Student: The target is a DUF2441 domain-containing protein from Burkholderia, possibly just one domain of it. Its site consists of a strand with neighbouring loops and helices, and the binder is a 66-residue minibinder.

Target sequence: MAATYFHVCPIPLEEGSVICPGNFGRVINQYRPRDLGTLASRELSFEIVRLQHFPARPSRLTSIFLLPTVAHATVYRHQYAFSSLIYEVEPIDEKEVFNGDMSLITTLFPTEFTPAIPFMMDLARQYWTGLGEIQQTSELLTEAAVRIVRRLDIPDLIVGAPGATGS

Starting binder: MRFDVELSDDAREIADILRQGGTATVYADARGDYYVDVYRDGERVANYFLSADDFDNLDLFLLNMR

How do they meet?

Tutor: The binder's first strand forms backbone hydrogen bonds along target Pro12 to Val18, while its second helix lies against target Ile11 and Arg26. Every structure and change in binding here is computed rather than measured. Each mutant is made from, and compared with, the best design so far, called the template.

Student: Binder Asn57, in the second helix, hydrogen-bonds to target Gln30. Is binding lost with Asn57Ser?

Tutor: Yes, predicted binding declines. Serine hardly reaches target Gln30, probably being too short for that bond. Binder Leu63 gains contact with target Pro10, but some packing against target Ile11 and Ile19 disappears.

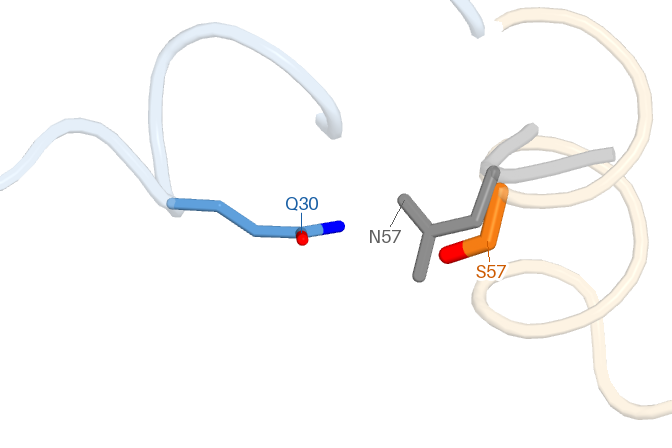
Asn57Ser beside target Gln30, with the old side chain gray, the new one orange and the target blue. The close-ups each come from a single predicted structure, whose polar contacts are dashed; some don't hold up in repeat predictions, and the text doesn't count them.

Student: Binder Leu18, in the first helix, rests against target Pro12. Should I expect Leu18Ile to leave binding intact, or change it?

Tutor: Expect it to stay intact. Isoleucine also meets target Pro12, suggesting either hydrophobic shape serves. The template keeps leucine.

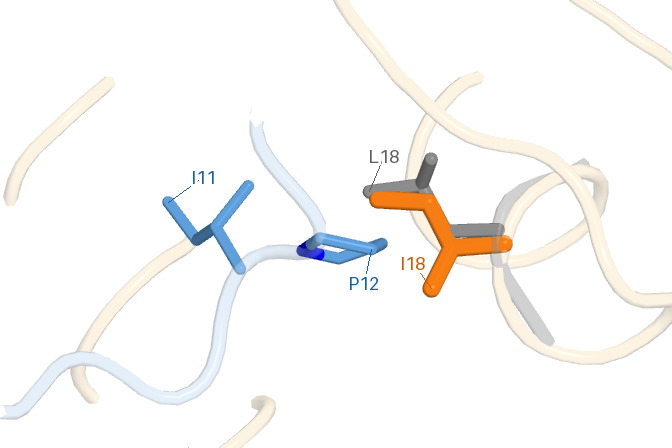
Leu18Ile with target Ile11 and Pro12.

Student: Binder Asp29, in the first strand, has no lasting target contact. Categorise Asp29Asn: affinity-enhancing, affinity-reducing or affinity-neutral.

Tutor: Affinity-enhancing, by prediction, so it joins the template. The swap removes a negative charge, but asparagine finds no steady partner either, and binder Leu58 loses contact with target Ile11. The contacts don't explain the gain.

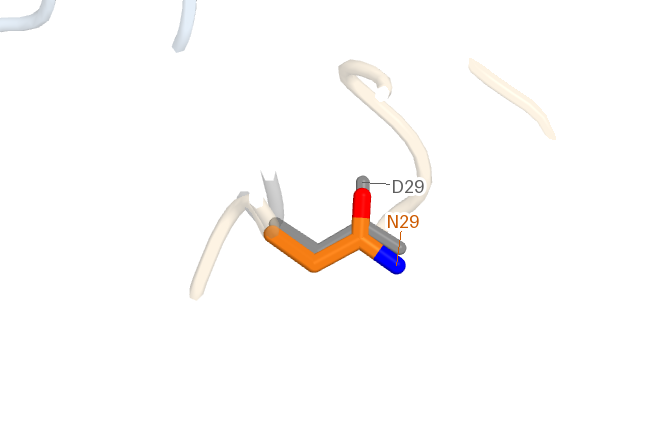
Asp29Asn, with no target residue near enough to draw.

Student: Binder Val26, in the first strand, touches target Leu13 and makes backbone hydrogen bonds to target Ser17 and Val18. What does Val26Ile do to affinity?

Tutor: It sharply reduces predicted affinity, and no reliable bound arrangement emerges. The extra carbon may crowd a snug spot and disturb the strand pairing.

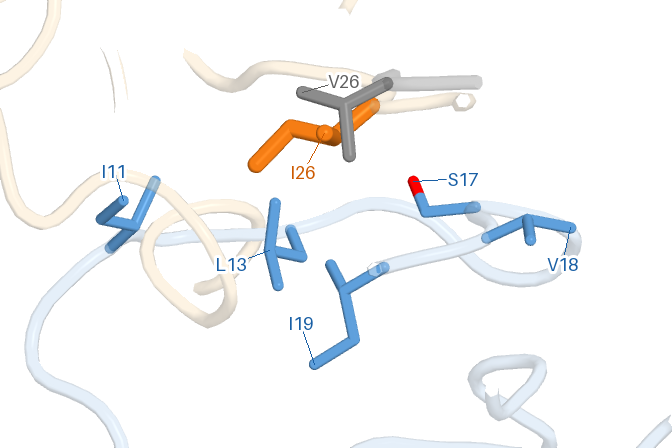
Val26Ile laid onto the template's pose, with target Ile11, Leu13, Ser17, Val18 and Ile19.

Student: Does Val26Ser, replacing that same valine against target Leu13, make the binder stick better?

Tutor: No, modelled binding is far worse, and the binder's placement is uncertain. Small, polar serine probably gives up hydrophobic packing, so both size and greasiness seem to matter here.

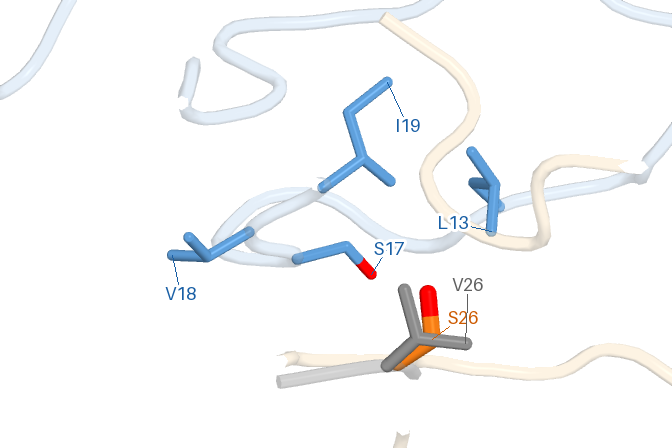
Val26Ser laid onto the template's pose, with target Leu13, Ser17, Val18 and Ile19.

Student: Binder Ala52, in the second helix, sits against target Arg26. Is binding lost with Ala52Gln?

Tutor: Yes, predicted binding declines steeply. Glutamine still touches target Arg26, but binder Ala28 loses its backbone bond to target Val18 and its packing with target Ile19 and Cys20. The longer side chain may lever that end of the strand away.

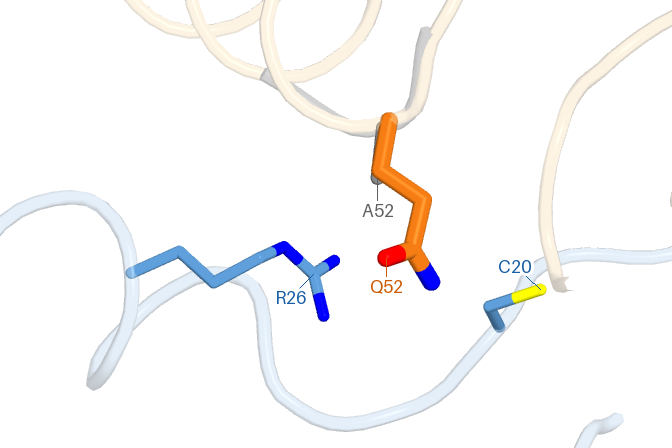
Ala52Gln with target Cys20 and Arg26.

Student: Binder Tyr34, in the second strand, lies against target Ile19 and Cys20 and hydrogen-bonds to the latter's backbone. Should Tyr34Gly leave binding intact, or change it?

Tutor: Change it, much for the worse in the prediction, with no dependable complex. Glycine removes the whole side chain, presumably sacrificing those contacts, and may loosen the strand too.

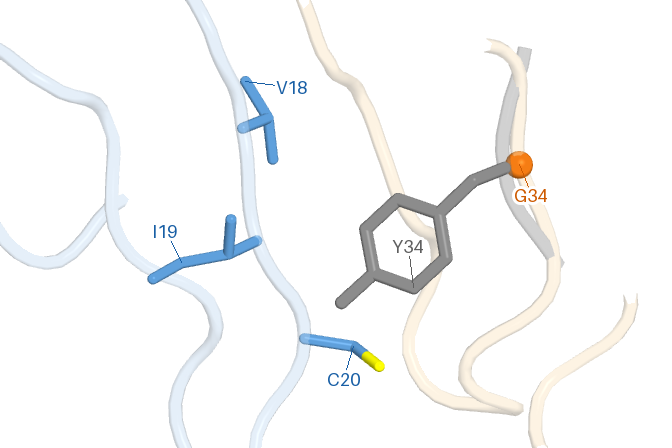
Tyr34Gly overlaid on the template's pose, with target Val18, Ile19 and Cys20.

Student: Binder Thr25, in the first strand, only grazes target Glu14 and Ser17. Is Thr25Glu affinity-enhancing, affinity-reducing or affinity-neutral?

Tutor: Strongly affinity-reducing, as computed. The binder cannot be placed with confidence. A long, negative side chain near target Glu14 plausibly brings repulsion and crowding.

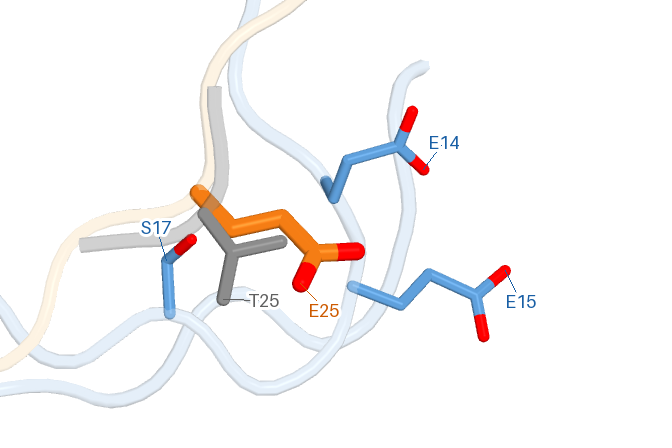
Thr25Glu overlaid on the template's pose, with target Glu14, Glu15 and Ser17.

Student: Binder Ala28, in the first strand, shares a backbone hydrogen bond with target Val18 and touches target Val18, Ile19 and Cys20. What does Ala28Pro do to affinity?

Tutor: It raises predicted affinity and enters the template. Proline still nestles against target Val18 and Cys20, though the Ile19 contact goes, as does the hydrogen bond, since proline has no backbone NH. Its ring may compensate by holding the strand in a suitable shape.

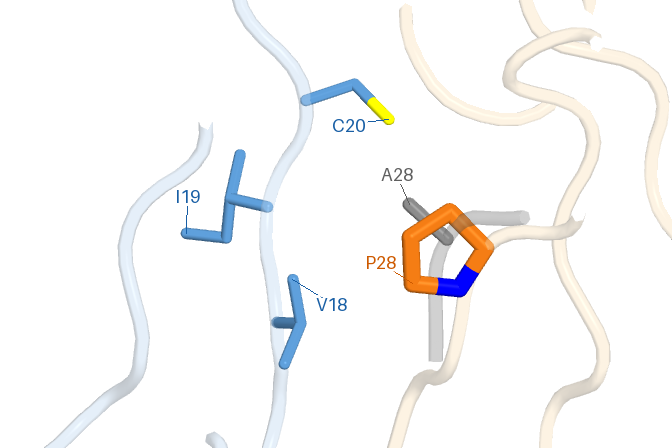
Ala28Pro with target Val18, Ile19 and Cys20.

Student: Back to binder Tyr34, against target Ile19 and Cys20. Does Tyr34Arg make the binder stick better?

Tutor: No, it makes predicted binding far worse, leaving no trustworthy pose. Arginine can donate hydrogen bonds, but its flexible, charged chain probably replaces an aromatic ring poorly, especially near positive target Arg26.

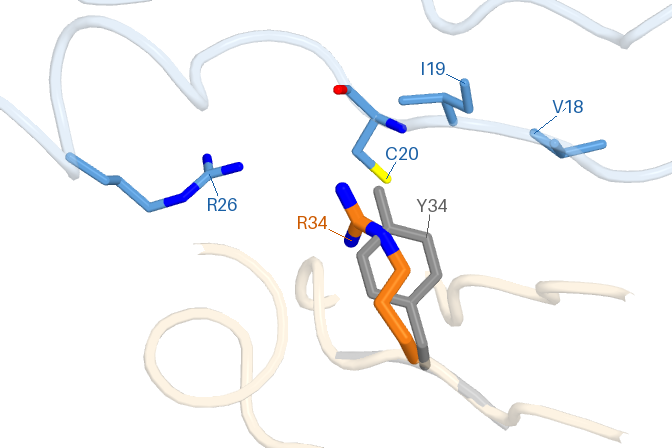
Tyr34Arg laid onto the template's pose, with target Val18, Ile19, Cys20 and Arg26.

Student: Binder Leu60, in the second helix, just brushes target Val27. Is binding lost with Leu60Val?

Tutor: Yes, computed binding falls greatly, and the docking becomes uncertain. So faint a contact hardly explains that. Valine, shorter and branched near the backbone, may weaken the helix or its packing.

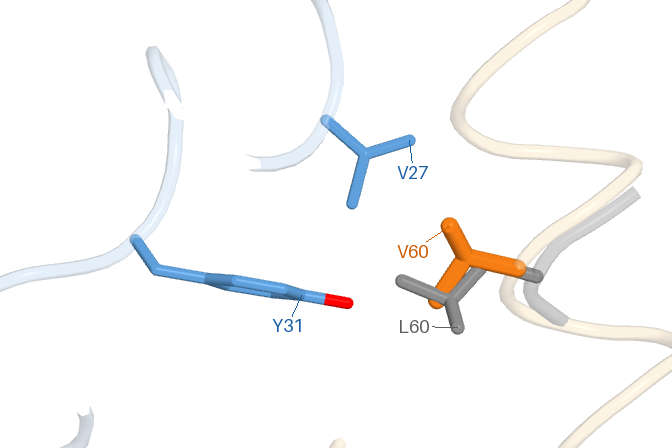
Leu60Val laid onto the template's pose, with target Val27 and Tyr31.

Student: Binder Leu63, further along that helix, contacts target Pro10 and Ala81. Should I expect Leu63Phe to preserve binding, or change it?

Tutor: Expect a large change for the worse. No convincing complex forms, perhaps because the rigid ring is too bulky for the space leucine fills.

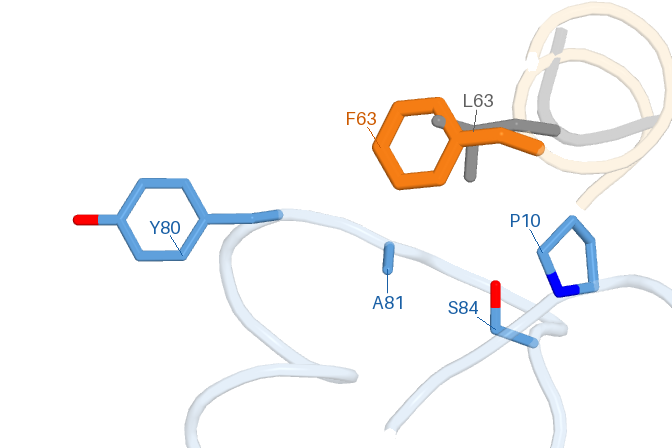
Leu63Phe overlaid on the template's pose, with target Pro10, Tyr80, Ala81 and Ser84.

Student: Binder Tyr39, in the second strand, scarcely meets target Glu14. How would you categorise Tyr39Arg?

Tutor: As severely affinity-reducing in the prediction, with the binder's position unresolved. Arginine might seem a natural partner for target Glu14, and the contacts don't explain the loss. Possibly the tyrosine ring supports the binder's own fold.

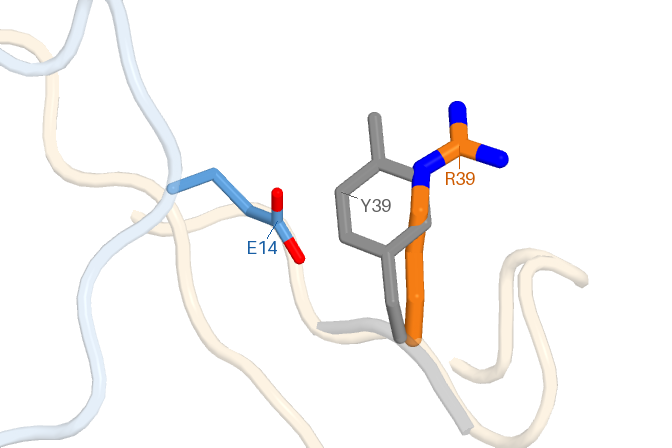
Tyr39Arg overlaid on the template's pose, with target Glu14.

Student: Binder Tyr34 still has its packing and its hydrogen bond to target Cys20. What does Tyr34Val do to affinity?

Tutor: It greatly reduces expected affinity, and no pose is reliable. Valine is hydrophobic and suits strands, so, taken with glycine and arginine, this suggests a need for tyrosine's ring, its hydroxyl or both.

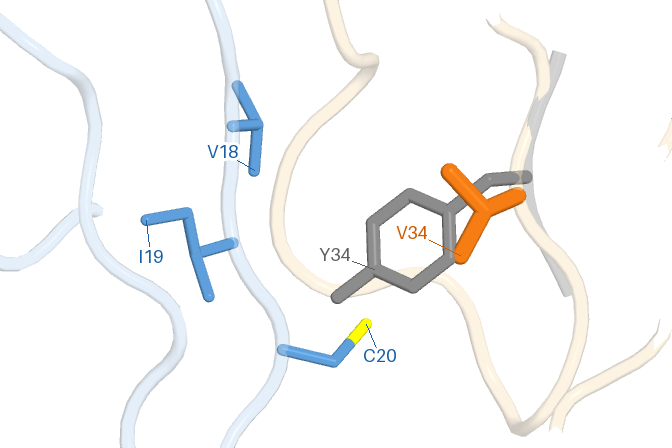
Tyr34Val laid onto the template's pose, with target Val18, Ile19 and Cys20.

Student: Binder Thr25 still only skims target Glu14 and Ser17. Does Thr25Ser make the binder stick better?

Tutor: Yes, it improves predicted binding, and the template takes it. Binder Ser25 and Tyr39 now both press against target Glu14. Dropping threonine's methyl may let the surfaces settle closer, without the length and charge glutamate brings.

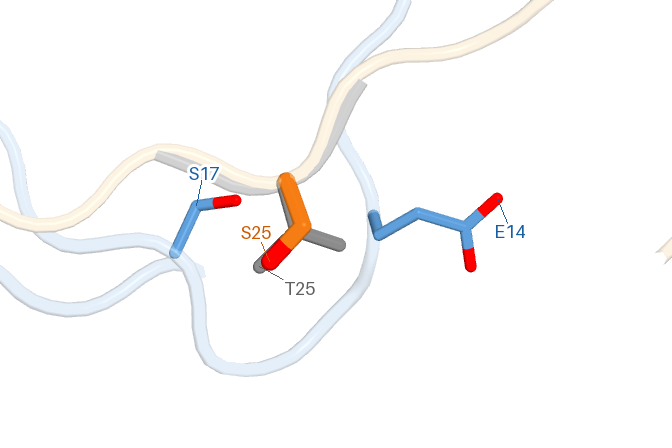
Thr25Ser with target Glu14 and Ser17.

Student: Binder Asn29 remains without a steady target partner. Is binding lost with the reversal, Asn29Asp?

Tutor: No, predicted binding is roughly preserved. Aspartate makes no lasting contact either. Asparagine stays in the template, but its earlier advantage may depend on the surrounding sequence or be less secure than it seemed.

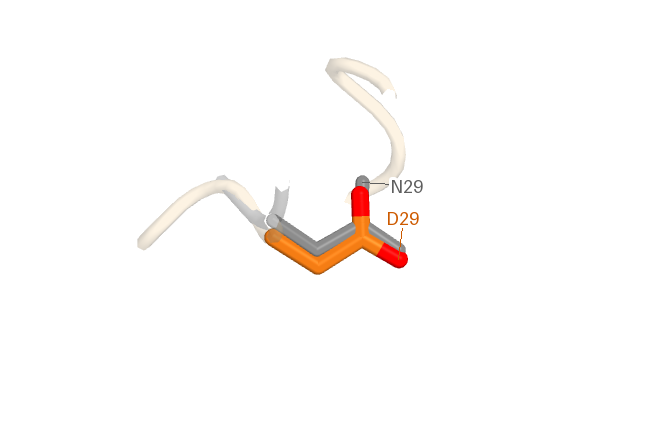
Asn29Asp, with no target residue near enough to draw.

Student: Binder Thr23, in the first strand, touches target Pro12 and Glu14 and hydrogen-bonds to that glutamate. Should Thr23Tyr leave binding intact, or change it?

Tutor: Change it, with predicted binding far worse and no credible placement. The large ring probably cannot reproduce threonine's close hydrogen bond and may obstruct the adjacent backbone pairing.

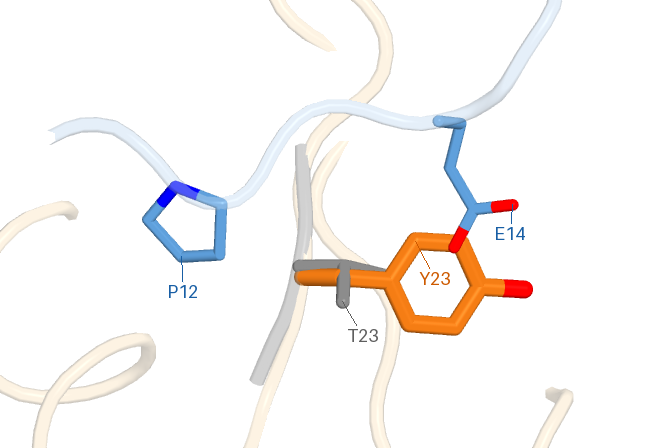
Thr23Tyr laid onto the template's pose, with target Pro12 and Glu14.

Student: Which design comes out best overall?

Tutor: The one carrying Thr25Ser/Ala28Pro/Asp29Asn. It is predicted to bind far better than the start, with a confidently modelled interface.

Final binder: MRFDVELSDDAREIADILRQGGTASVYPNARGDYYVDVYRDGERVANYFLSADDFDNLDLFLLNMR

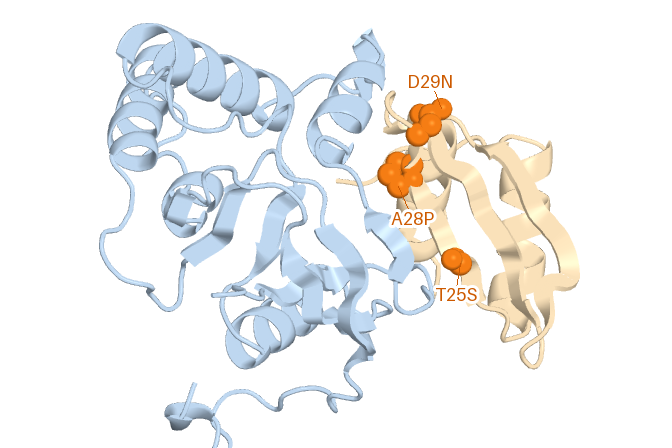
The final complex, with the target pale blue, the binder pale orange and the side chains changed by Thr25Ser/Ala28Pro/Asp29Asn as orange spheres.

Student: So what does this target want from a binder?

Tutor: The predictions favor a closely fitting first strand, with binder Ala24 and Val26 bonding to the target's backbone. Along it they prefer compact side chains: threonine at 23 and serine at 25 against target Glu14, valine at 26 against target Leu13, and proline at 28 against target Val18 and Cys20. Binder position 34 favors tyrosine over every replacement tried, covering target Ile19 and bonding to target Cys20.

In the binder's second helix, they favor small Ala52 beside target Arg26, Asn57 reaching target Gln30, and leucines at 60 and 63. Binder Asp56 forms a salt bridge with target Arg26, and binder Phe55, Asp59 and Leu62 cover target Ile11, though no mutant tests those four. Binder position 18 tolerates isoleucine, and 29 takes asparagine or aspartate.

The predictions argue against added bulk at binder positions 23, 26, 52 and 63, shorter side chains at 26, 34, 57 and 60, glutamate at 25, and arginine in place of the tyrosines at 34 and 39.